Designing a minibinder against a polymerase beta nucleotidyltransferase domain

The target is a bacterial polymerase beta nucleotidyltransferase domain-containing protein.

Target sequence: MKLFTIAERKNLLEEEIHRIVEIIKKDYEPDRIILFGSLAEGKIHEWSDIDLLIVKKTAKRPIERCLEVCRLIKPKIGIDLFIYTPEEYEILINERFSFLVNILKMGKVLYEKGV

Starting binder sequence: SEYKQATALYLRPIVYPTKKFLKSAKNEKDPKIKKKQGEQVLKYAKRSLKAENLDKYVDVDKLMKELEENPENVVKILKELKKELEKLVEEVLQ

Here is the predicted structure of the unmutated complex.
Amino acid sequence: MKLFTIAERKNLLEEEIHRIVEIIKKDYEPDRIILFGSLAEGKIHEWSDIDLLIVKKTAKRPIERCLEVCRLIKPKIGIDLFIYTPEEYEILINERFSFLVNILKMGKVLYEKGV
Amino acid sequence: SEYKQATALYLRPIVYPTKKFLKSAKNEKDPKIKKKQGEQVLKYAKRSLKAENLDKYVDVDKLMKELEENPENVVKILKELKKELEKLVEEVLQ
Repeated sequence: MKLFTIAERKNLLEEEIHRIVEIIKKDYEPDRIILFGSLAEGKIHEWSDIDLLIVKKTAKRPIERCLEVCRLIKPKIGIDLFIYTPEEYEILINERFSFLVNILKMGKVLYEKGV
Repeated sequence: SEYKQATALYLRPIVYPTKKFLKSAKNEKDPKIKKKQGEQVLKYAKRSLKAENLDKYVDVDKLMKELEENPENVVKILKELKKELEKLVEEVLQ
């Protein structure tokens, strides 16, 4: 079927989120995965992107982190990846960067290591 | 090449907070808060560019100085940041 109802699209998006989160947990092994943006706020429609913030210890440059994760998950839906080291993440928290503050307030923690 | 395409697709984390600021800025009525938010976005852009060795292509310090001197222009300044970041994305594709 080429057309999906709103309910069917919600299910497809949730299935895709579940799929990619399980791959990232298993094969990338981050400290934390946070869903944010329209999907975390329940605003699901045809053009919704998946917005993820990931905390991962790595020596790689940010673009290389994004490439690595995309090669693992091979996303089927538009995706934005914000991959920070714990140190970078703490800097943004300590500065109370409004972008990150909003993600923490409105986002949904999908995975946290050791919890 | 594949790297250039991936770079263009994943430079969005550098531009995204600037876009979000500009979308929400008209709803922020306190000019001191708006200035602080703009400063945070500029700091983030500078660090993000430096982490990618791209900081030589966008003079973020000039924009930070303009914001300090003319805080009422925060939206205009961040529009210029957005323009410079998007220009950088286009040049990386070449």

All structures and binding effects described here are predicted by computation, not measured in a laboratory.

The first trial changes L to F at position 11, in the binder's first helix, where the leucine has no steady contact with the target. The mutant comes out about level in the prediction, so the starting design remains the reference, the best design so far and the base for the next mutation. The phenylalanine makes no lasting contact either, which probably explains the indifference.

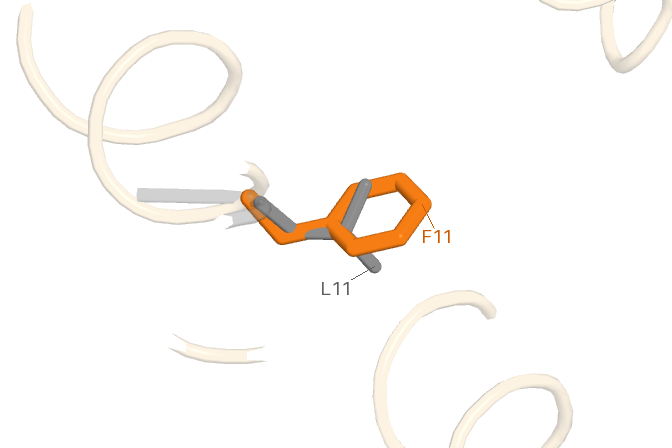
L to F at position 11, with the old side chain gray and the new one orange; target residues, blue in close-ups, are too distant to appear here. Only one of the repeated predictions is pictured each time, with dashes for its possible hydrogen bonds; some don't hold up in repeat predictions, and the text doesn't count them.

Trial 2 changes A to V at position 6, where the first helix rests against target L67. The mutation is computed to be roughly neutral and is not kept. Valine touches target C66 as well as L67, and binder K43 gains a salt bridge to target E95, but these additions apparently bring little net benefit.

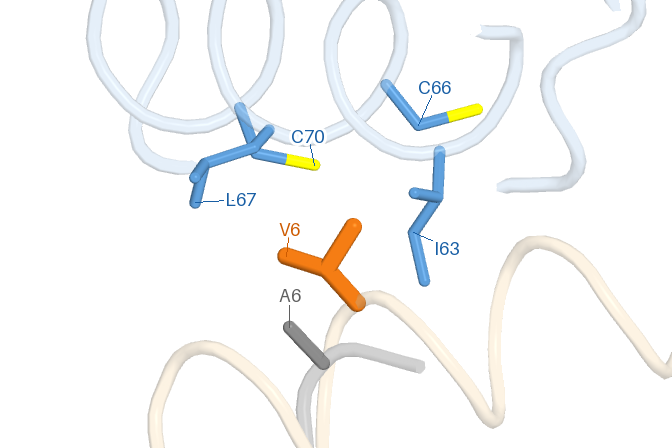
A to V at position 6, with target I63, C66, L67 and C70.

Trial 3 replaces the same alanine beside target L67, changing A to W at position 6. By the model, this design is about as likely to bind as the reference, which stands. The indole trades L67 for target C70, R71, K74 and P75. The site seems to have room for bulk without rewarding it.

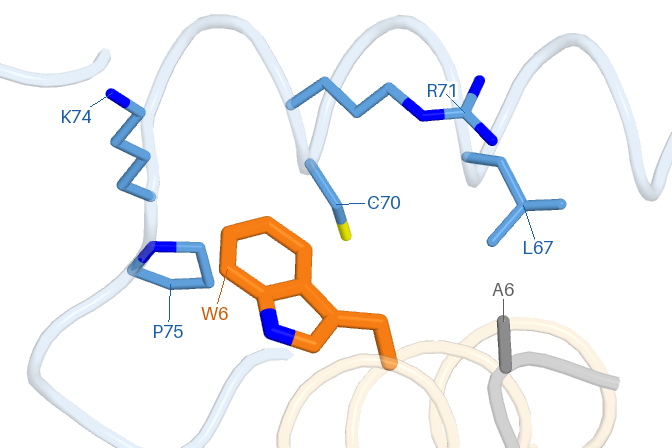
A to W at position 6, with target L67, C70, R71, K74 and P75.

Trial 4 changes Q to Y at position 37, in the second helix, where the glutamine only grazes target S98. The mutant comes out ahead in the prediction and becomes the reference. Tyrosine lies against S98, and its flat ring plausibly offers a firmer surface than a flexible glutamine. Contacts at target E95 also shift: binder K43 gains a salt bridge to it, while binder Q40 loses a hydrogen bond to its backbone.

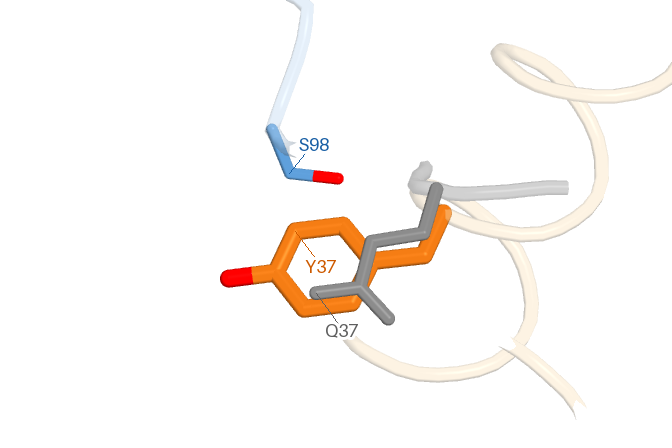
Q to Y at position 37, with target S98.

Trial 5 changes E to P at position 52, in the second helix. The glutamate forms a salt bridge with target R61, sits against P62 and I63, and hydrogen-bonds to the I63 backbone. The mutation is computed to be strongly unfavorable and is dropped. The binder can no longer be placed on the target with confidence. Losing the carboxylate is a likely cause, and proline may also distort the helix.

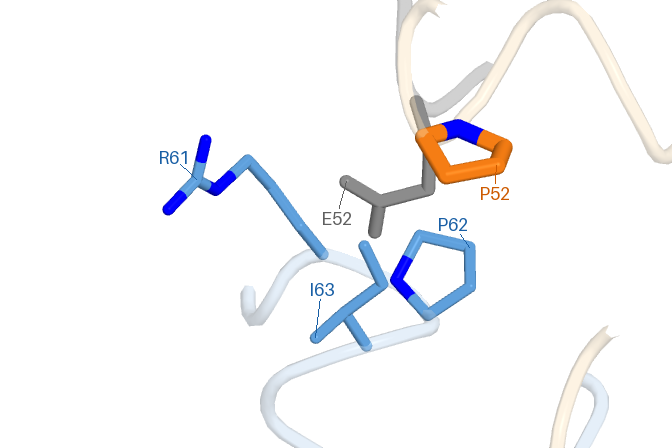
E to P at position 52, with target R61, P62 and I63.

Trial 6 changes Y to E at position 37, replacing the ring that lies against target S98. The design is less likely to bind, by the model, and tyrosine stays. Glutamate still contacts S98, while elsewhere binder E2 leaves target L67. Simply reaching the serine therefore seems insufficient, and the shape or charge of the side chain probably matters.

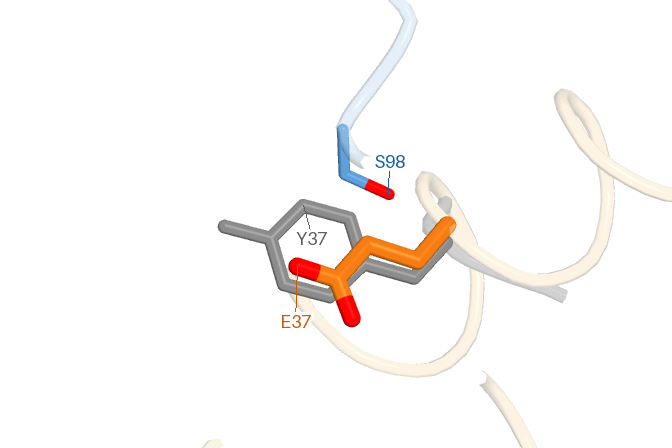
Y to E at position 37, with target S98.

Trial 7 changes Y to W at position 10, where the first helix meets target P62, I63 and C66. The mutant falls behind in the prediction and is set aside. Tryptophan touches the same residues, but binder E2 loses contact with target L67. The larger ring may nudge the helix out of place, though the local contacts do not explain the result.

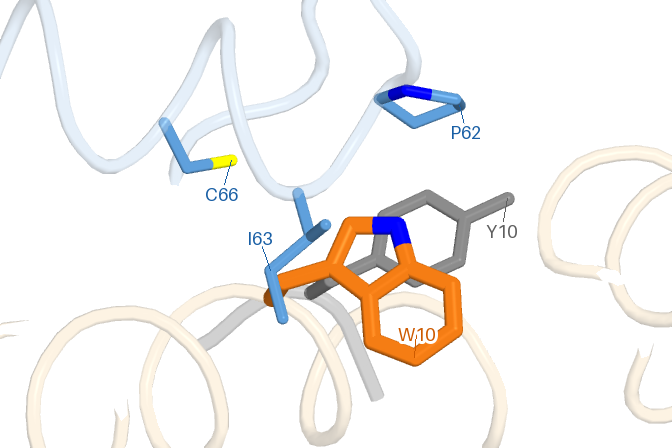
Y to W at position 10, with target P62, I63 and C66.

Trial 8 changes E to Y at position 52, replacing the glutamate that engages target R61, P62 and I63. By the model, the mutant is far less likely to bind, and the reference holds. As with proline, no reliable placement emerges. Since tyrosine is much easier to fit into a helix, the shared loss of the carboxylate, with its salt bridge and backbone hydrogen bond, is the simplest explanation for both results.

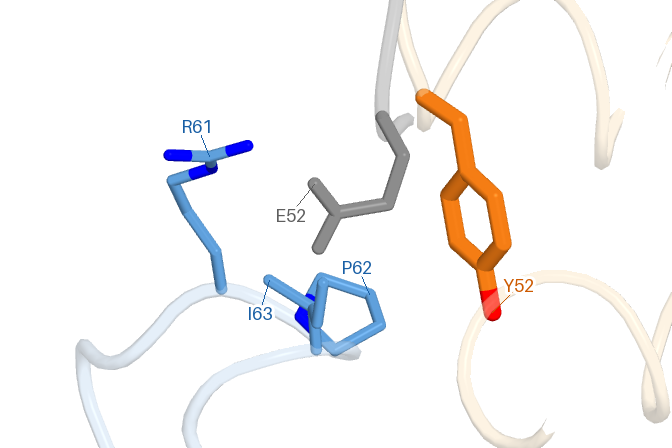
E to Y at position 52, with target R61, P62 and I63.

Trial 9 changes Y to D at position 3, near the start of the first helix, where the ring leans on target I63. This design comes out far behind in the prediction and is discarded. Aspartate finds no steady partner, and binder E2, Y10 and Y16 lose their contacts with target L67, P62 and F36, respectively. Such widely spaced losses suggest that the whole helix sits differently.

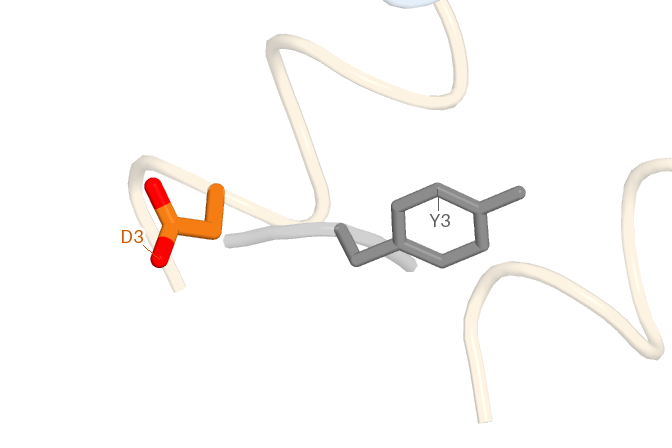
Y to D at position 3, with the old binder laid onto the new pose and no target residue near enough to draw.

Trial 10 changes S to E at position 48, a second-helix site without steady target contact. The mutation is computed to be unfavorable, so serine remains. Glutamate just brushes target Y84 and gains no salt bridge. One possible cost is bringing a charge toward an aromatic surface with nothing to compensate for displaced water.

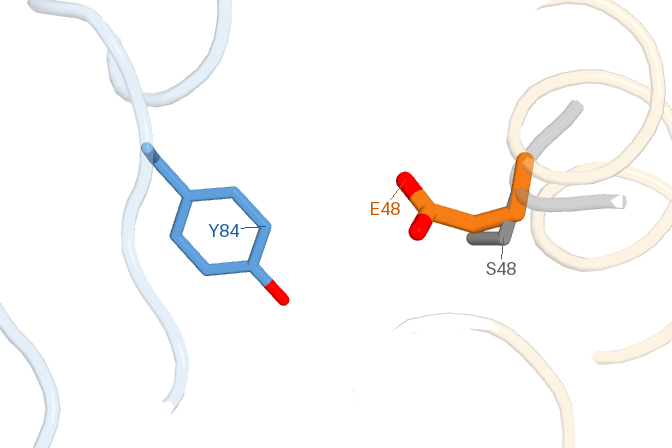
S to E at position 48, with target Y84.

Trial 11 changes L to Y at position 9, in the first helix, where leucine lightly contacts target C66, C70, I79 and L81. The prediction puts the mutant behind, and it is not kept. Tyrosine instead skims target G78, I79 and D80. Binder E2 loses its contact with target L67 and its salt bridge to R71, and binder Y3 leaves target I63. Accommodating the ring may loosen the start of the helix.

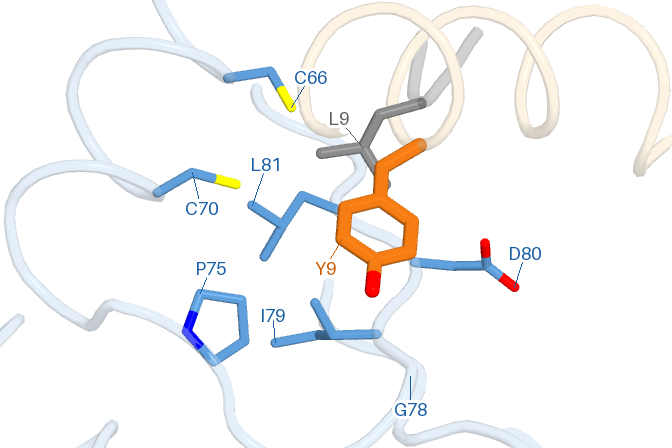
L to Y at position 9, with target C66, C70, P75 and G78 through L81.

Trial 12 changes K to A at position 43, where the lysine forms a salt bridge from the second helix to target E95. The result is much less likely to bind, by the model, and lysine is retained. Alanine makes no steady contact, and binder Q40 gives up a hydrogen bond to target S98 while regaining one to the E95 backbone. The missing charge pair is the likely reason.

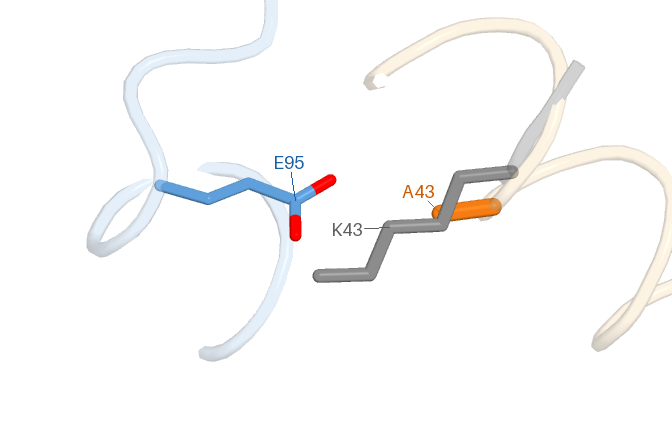
K to A at position 43, with target E95.

Trial 13 changes L to M at position 9, replacing the leucine loosely bordered by target C66, C70, I79 and L81. The mutation is computed to be unfavorable and is dropped. Methionine makes fuller contact with C70, I79 and L81, so the contacts do not account for the loss. Holding its more flexible chain in place may carry a cost.

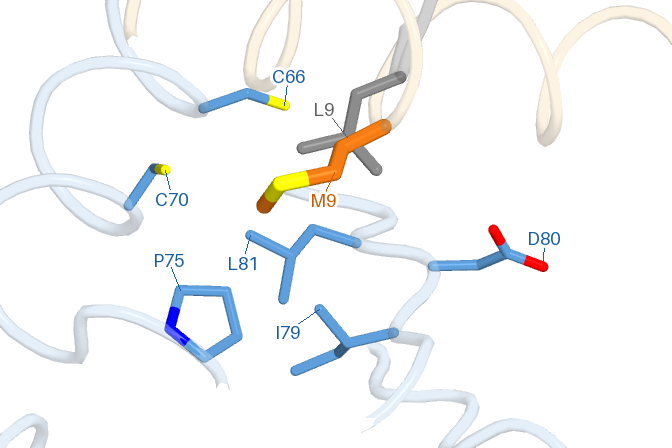
L to M at position 9, with target C66, C70, P75, I79, D80 and L81.

Trial 14 changes N to F at position 27, a first-helix site with no steady partner on the target. The mutant is more likely to bind, by the model, and becomes the reference, carrying both Y37 and F27. Phenylalanine has no steady partner either, leaving the gain unexplained by contacts. An effect on the binder's own fold is possible, since asparagine is a relatively poor helix former.

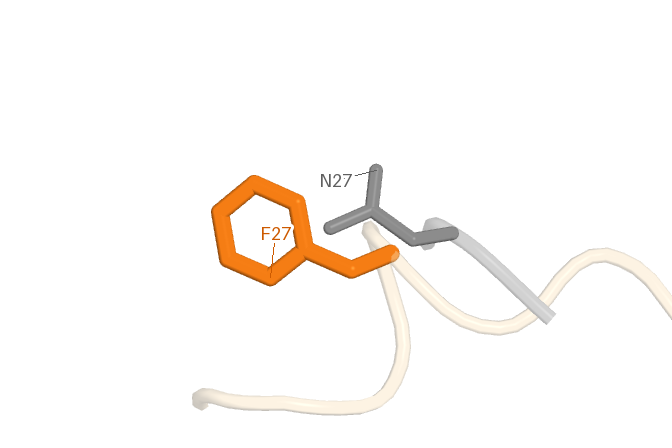
N to F at position 27, with no target residue near enough to draw.

Trial 15 changes L to M at position 9 in this new reference, where the leucine rests against target C70. The mutant comes out far behind in the prediction, and leucine stays. Methionine again contacts target C70, I79 and L81, and binder A6 picks up target C70. However, binder E2 leaves target L67, and binder Y3 and T7 leave target I63. The closer local fit appears to come at the expense of the start of the helix.

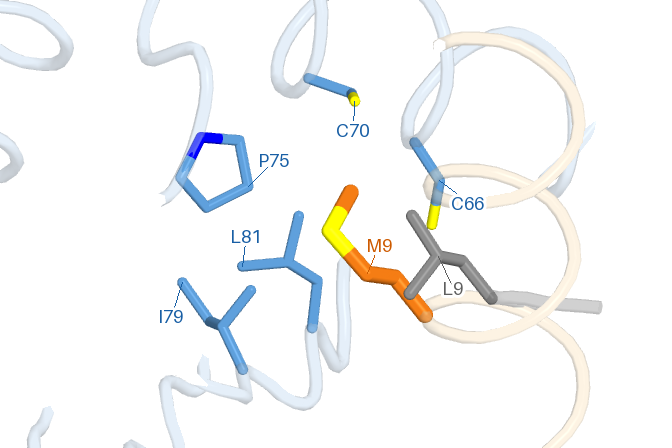
L to M at position 9, with target C66, C70, P75, I79 and L81.

Trial 16 changes P to N at position 13, where a proline within the first helix sits against target F82. The mutation is computed to be favorable and joins Y37 and F27 in the reference. Asparagine keeps the F82 contact and hydrogen-bonds to the backbone of target L81, in a strand. That bond, which proline cannot offer, probably helps, as may relief of helical strain. Binder E2 gains contact with target R71, and binder L9 shifts from target C70 to L81. Binder Y10 loses target C66, and binder R12 loses a salt bridge to target D49.

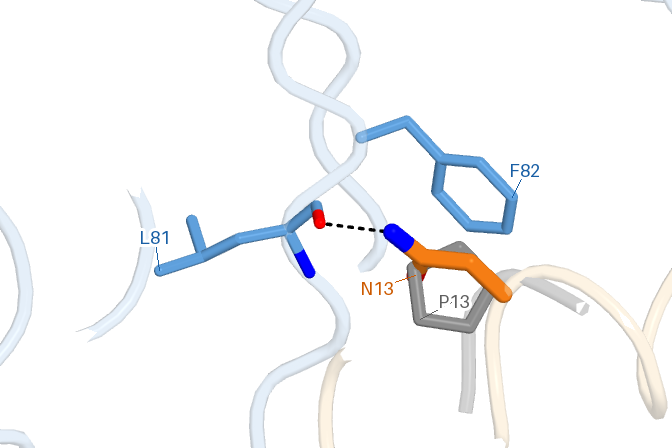
P to N at position 13, with target L81 and F82.

Trial 17 changes Y to R at position 16, in the first helix. The tyrosine contacts target F36, D51, D80, F82 and F99 and hydrogen-bonds to D51. The two designs come out about even in the prediction, so tyrosine remains. Arginine forms salt bridges with D51 and D80 and still lies against F82 and F99. Its charge pairing seems to offset the loss of the ring and the F36 contact.

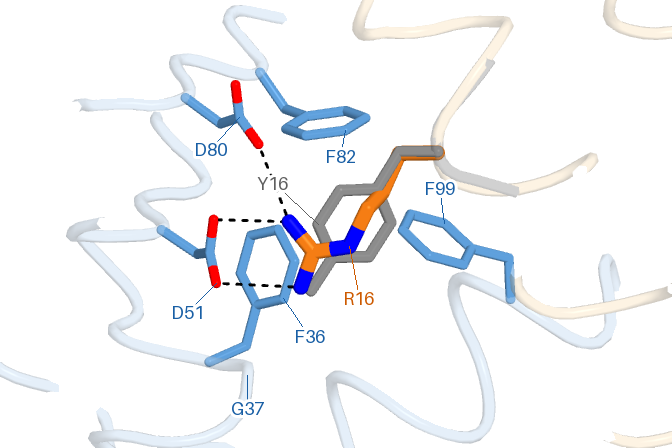
Y to R at position 16, with target F36, G37, D51, D80, F82 and F99.

Trial 18 changes Y to H at position 37, opposite target S98. The mutation is computed to be about neutral and is not carried forward. Histidine keeps the S98 contact, and the backbone of binder A51 gains a hydrogen bond to target R61. Histidine matches tyrosine where glutamine and glutamate do not, which suggests a preference for a flat ring.

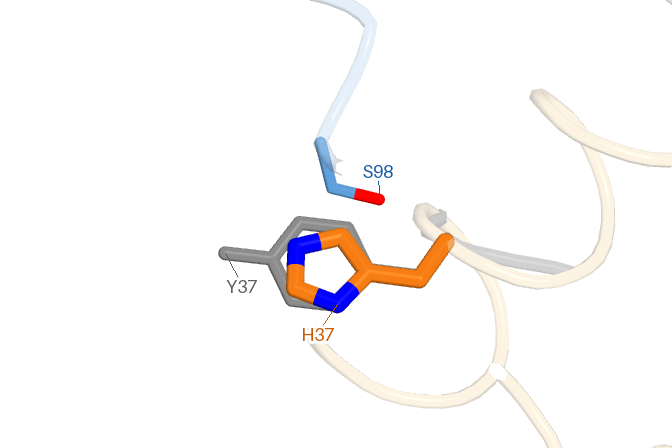
Y to H at position 37, with target S98.

Trial 19 changes Y to E at position 3, replacing the ring against target I63. By the model, binding is about as likely as before, and the reference is unchanged. Glutamate makes only glancing contact with target L67. Neither losing the ring nor adding negative charge therefore seems enough to explain the earlier aspartate result. Glutamate suits a helix better, but the reference has also changed between the two trials.

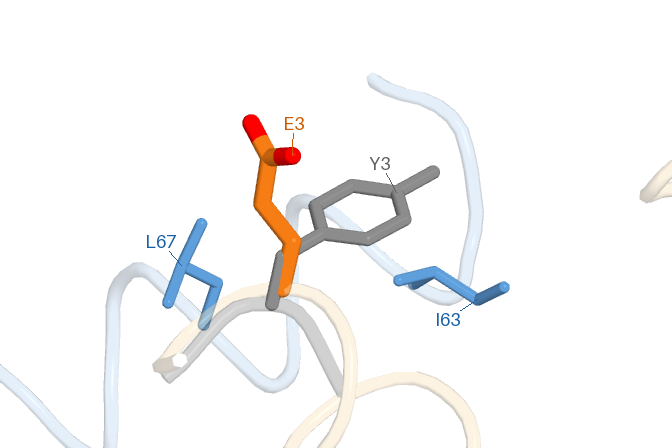
Y to E at position 3, with target I63 and L67.

The best design overall combines Q to Y at position 37, N to F at position 27 and P to N at position 13. It comes out far ahead of the starting design in the prediction, and its interface is modelled with confidence.

Final binder sequence: SEYKQATALYLRNIVYPTKKFLKSAKFEKDPKIKKKYGEQVLKYAKRSLKAENLDKYVDVDKLMKELEENPENVVKILKELKKELEKLVEEVLQ

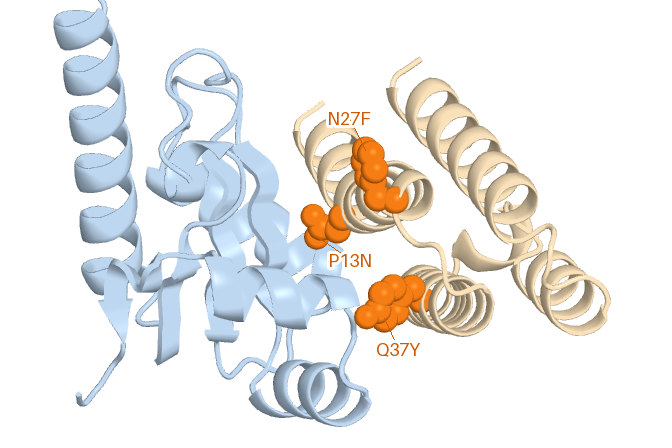
The whole final complex, with the target pale blue, the binder pale orange and the side chains that differ from the start as orange spheres.

For this target, the predictions most clearly favor charged anchors on the binder's second helix: glutamate at 52 for target R61 and the I63 backbone, and lysine at 43 for target E95. They also favor a ring, tyrosine or histidine, at 37 against target S98. In the final model, binder R47 also pairs with target E95, binder Q40 hydrogen-bonds to target R96 and S98, and binder Y44 sits among target Y84, L92 and F97, although no trial tests these positions.

On the first helix, the predictions favor leucine at 9 beside target C66 and L81, tyrosine at 10 against target P62 and I63, and asparagine at 13 for the target's L81 backbone. Position 16 faces a mixed aromatic and acidic patch and accepts tyrosine or arginine. Phenylalanine at 27 is favored without steady target contact, while positions 6 and 11 tolerate the larger side chains tried.

The predictions argue against removing either charged anchor, and against aspartate at 3, tyrosine or methionine at 9, tryptophan at 10 and glutamate at 48. Extra contact alone does not earn a better prediction, and the favored side chains appear to be those that suit their patch while leaving the rest of the binder well seated.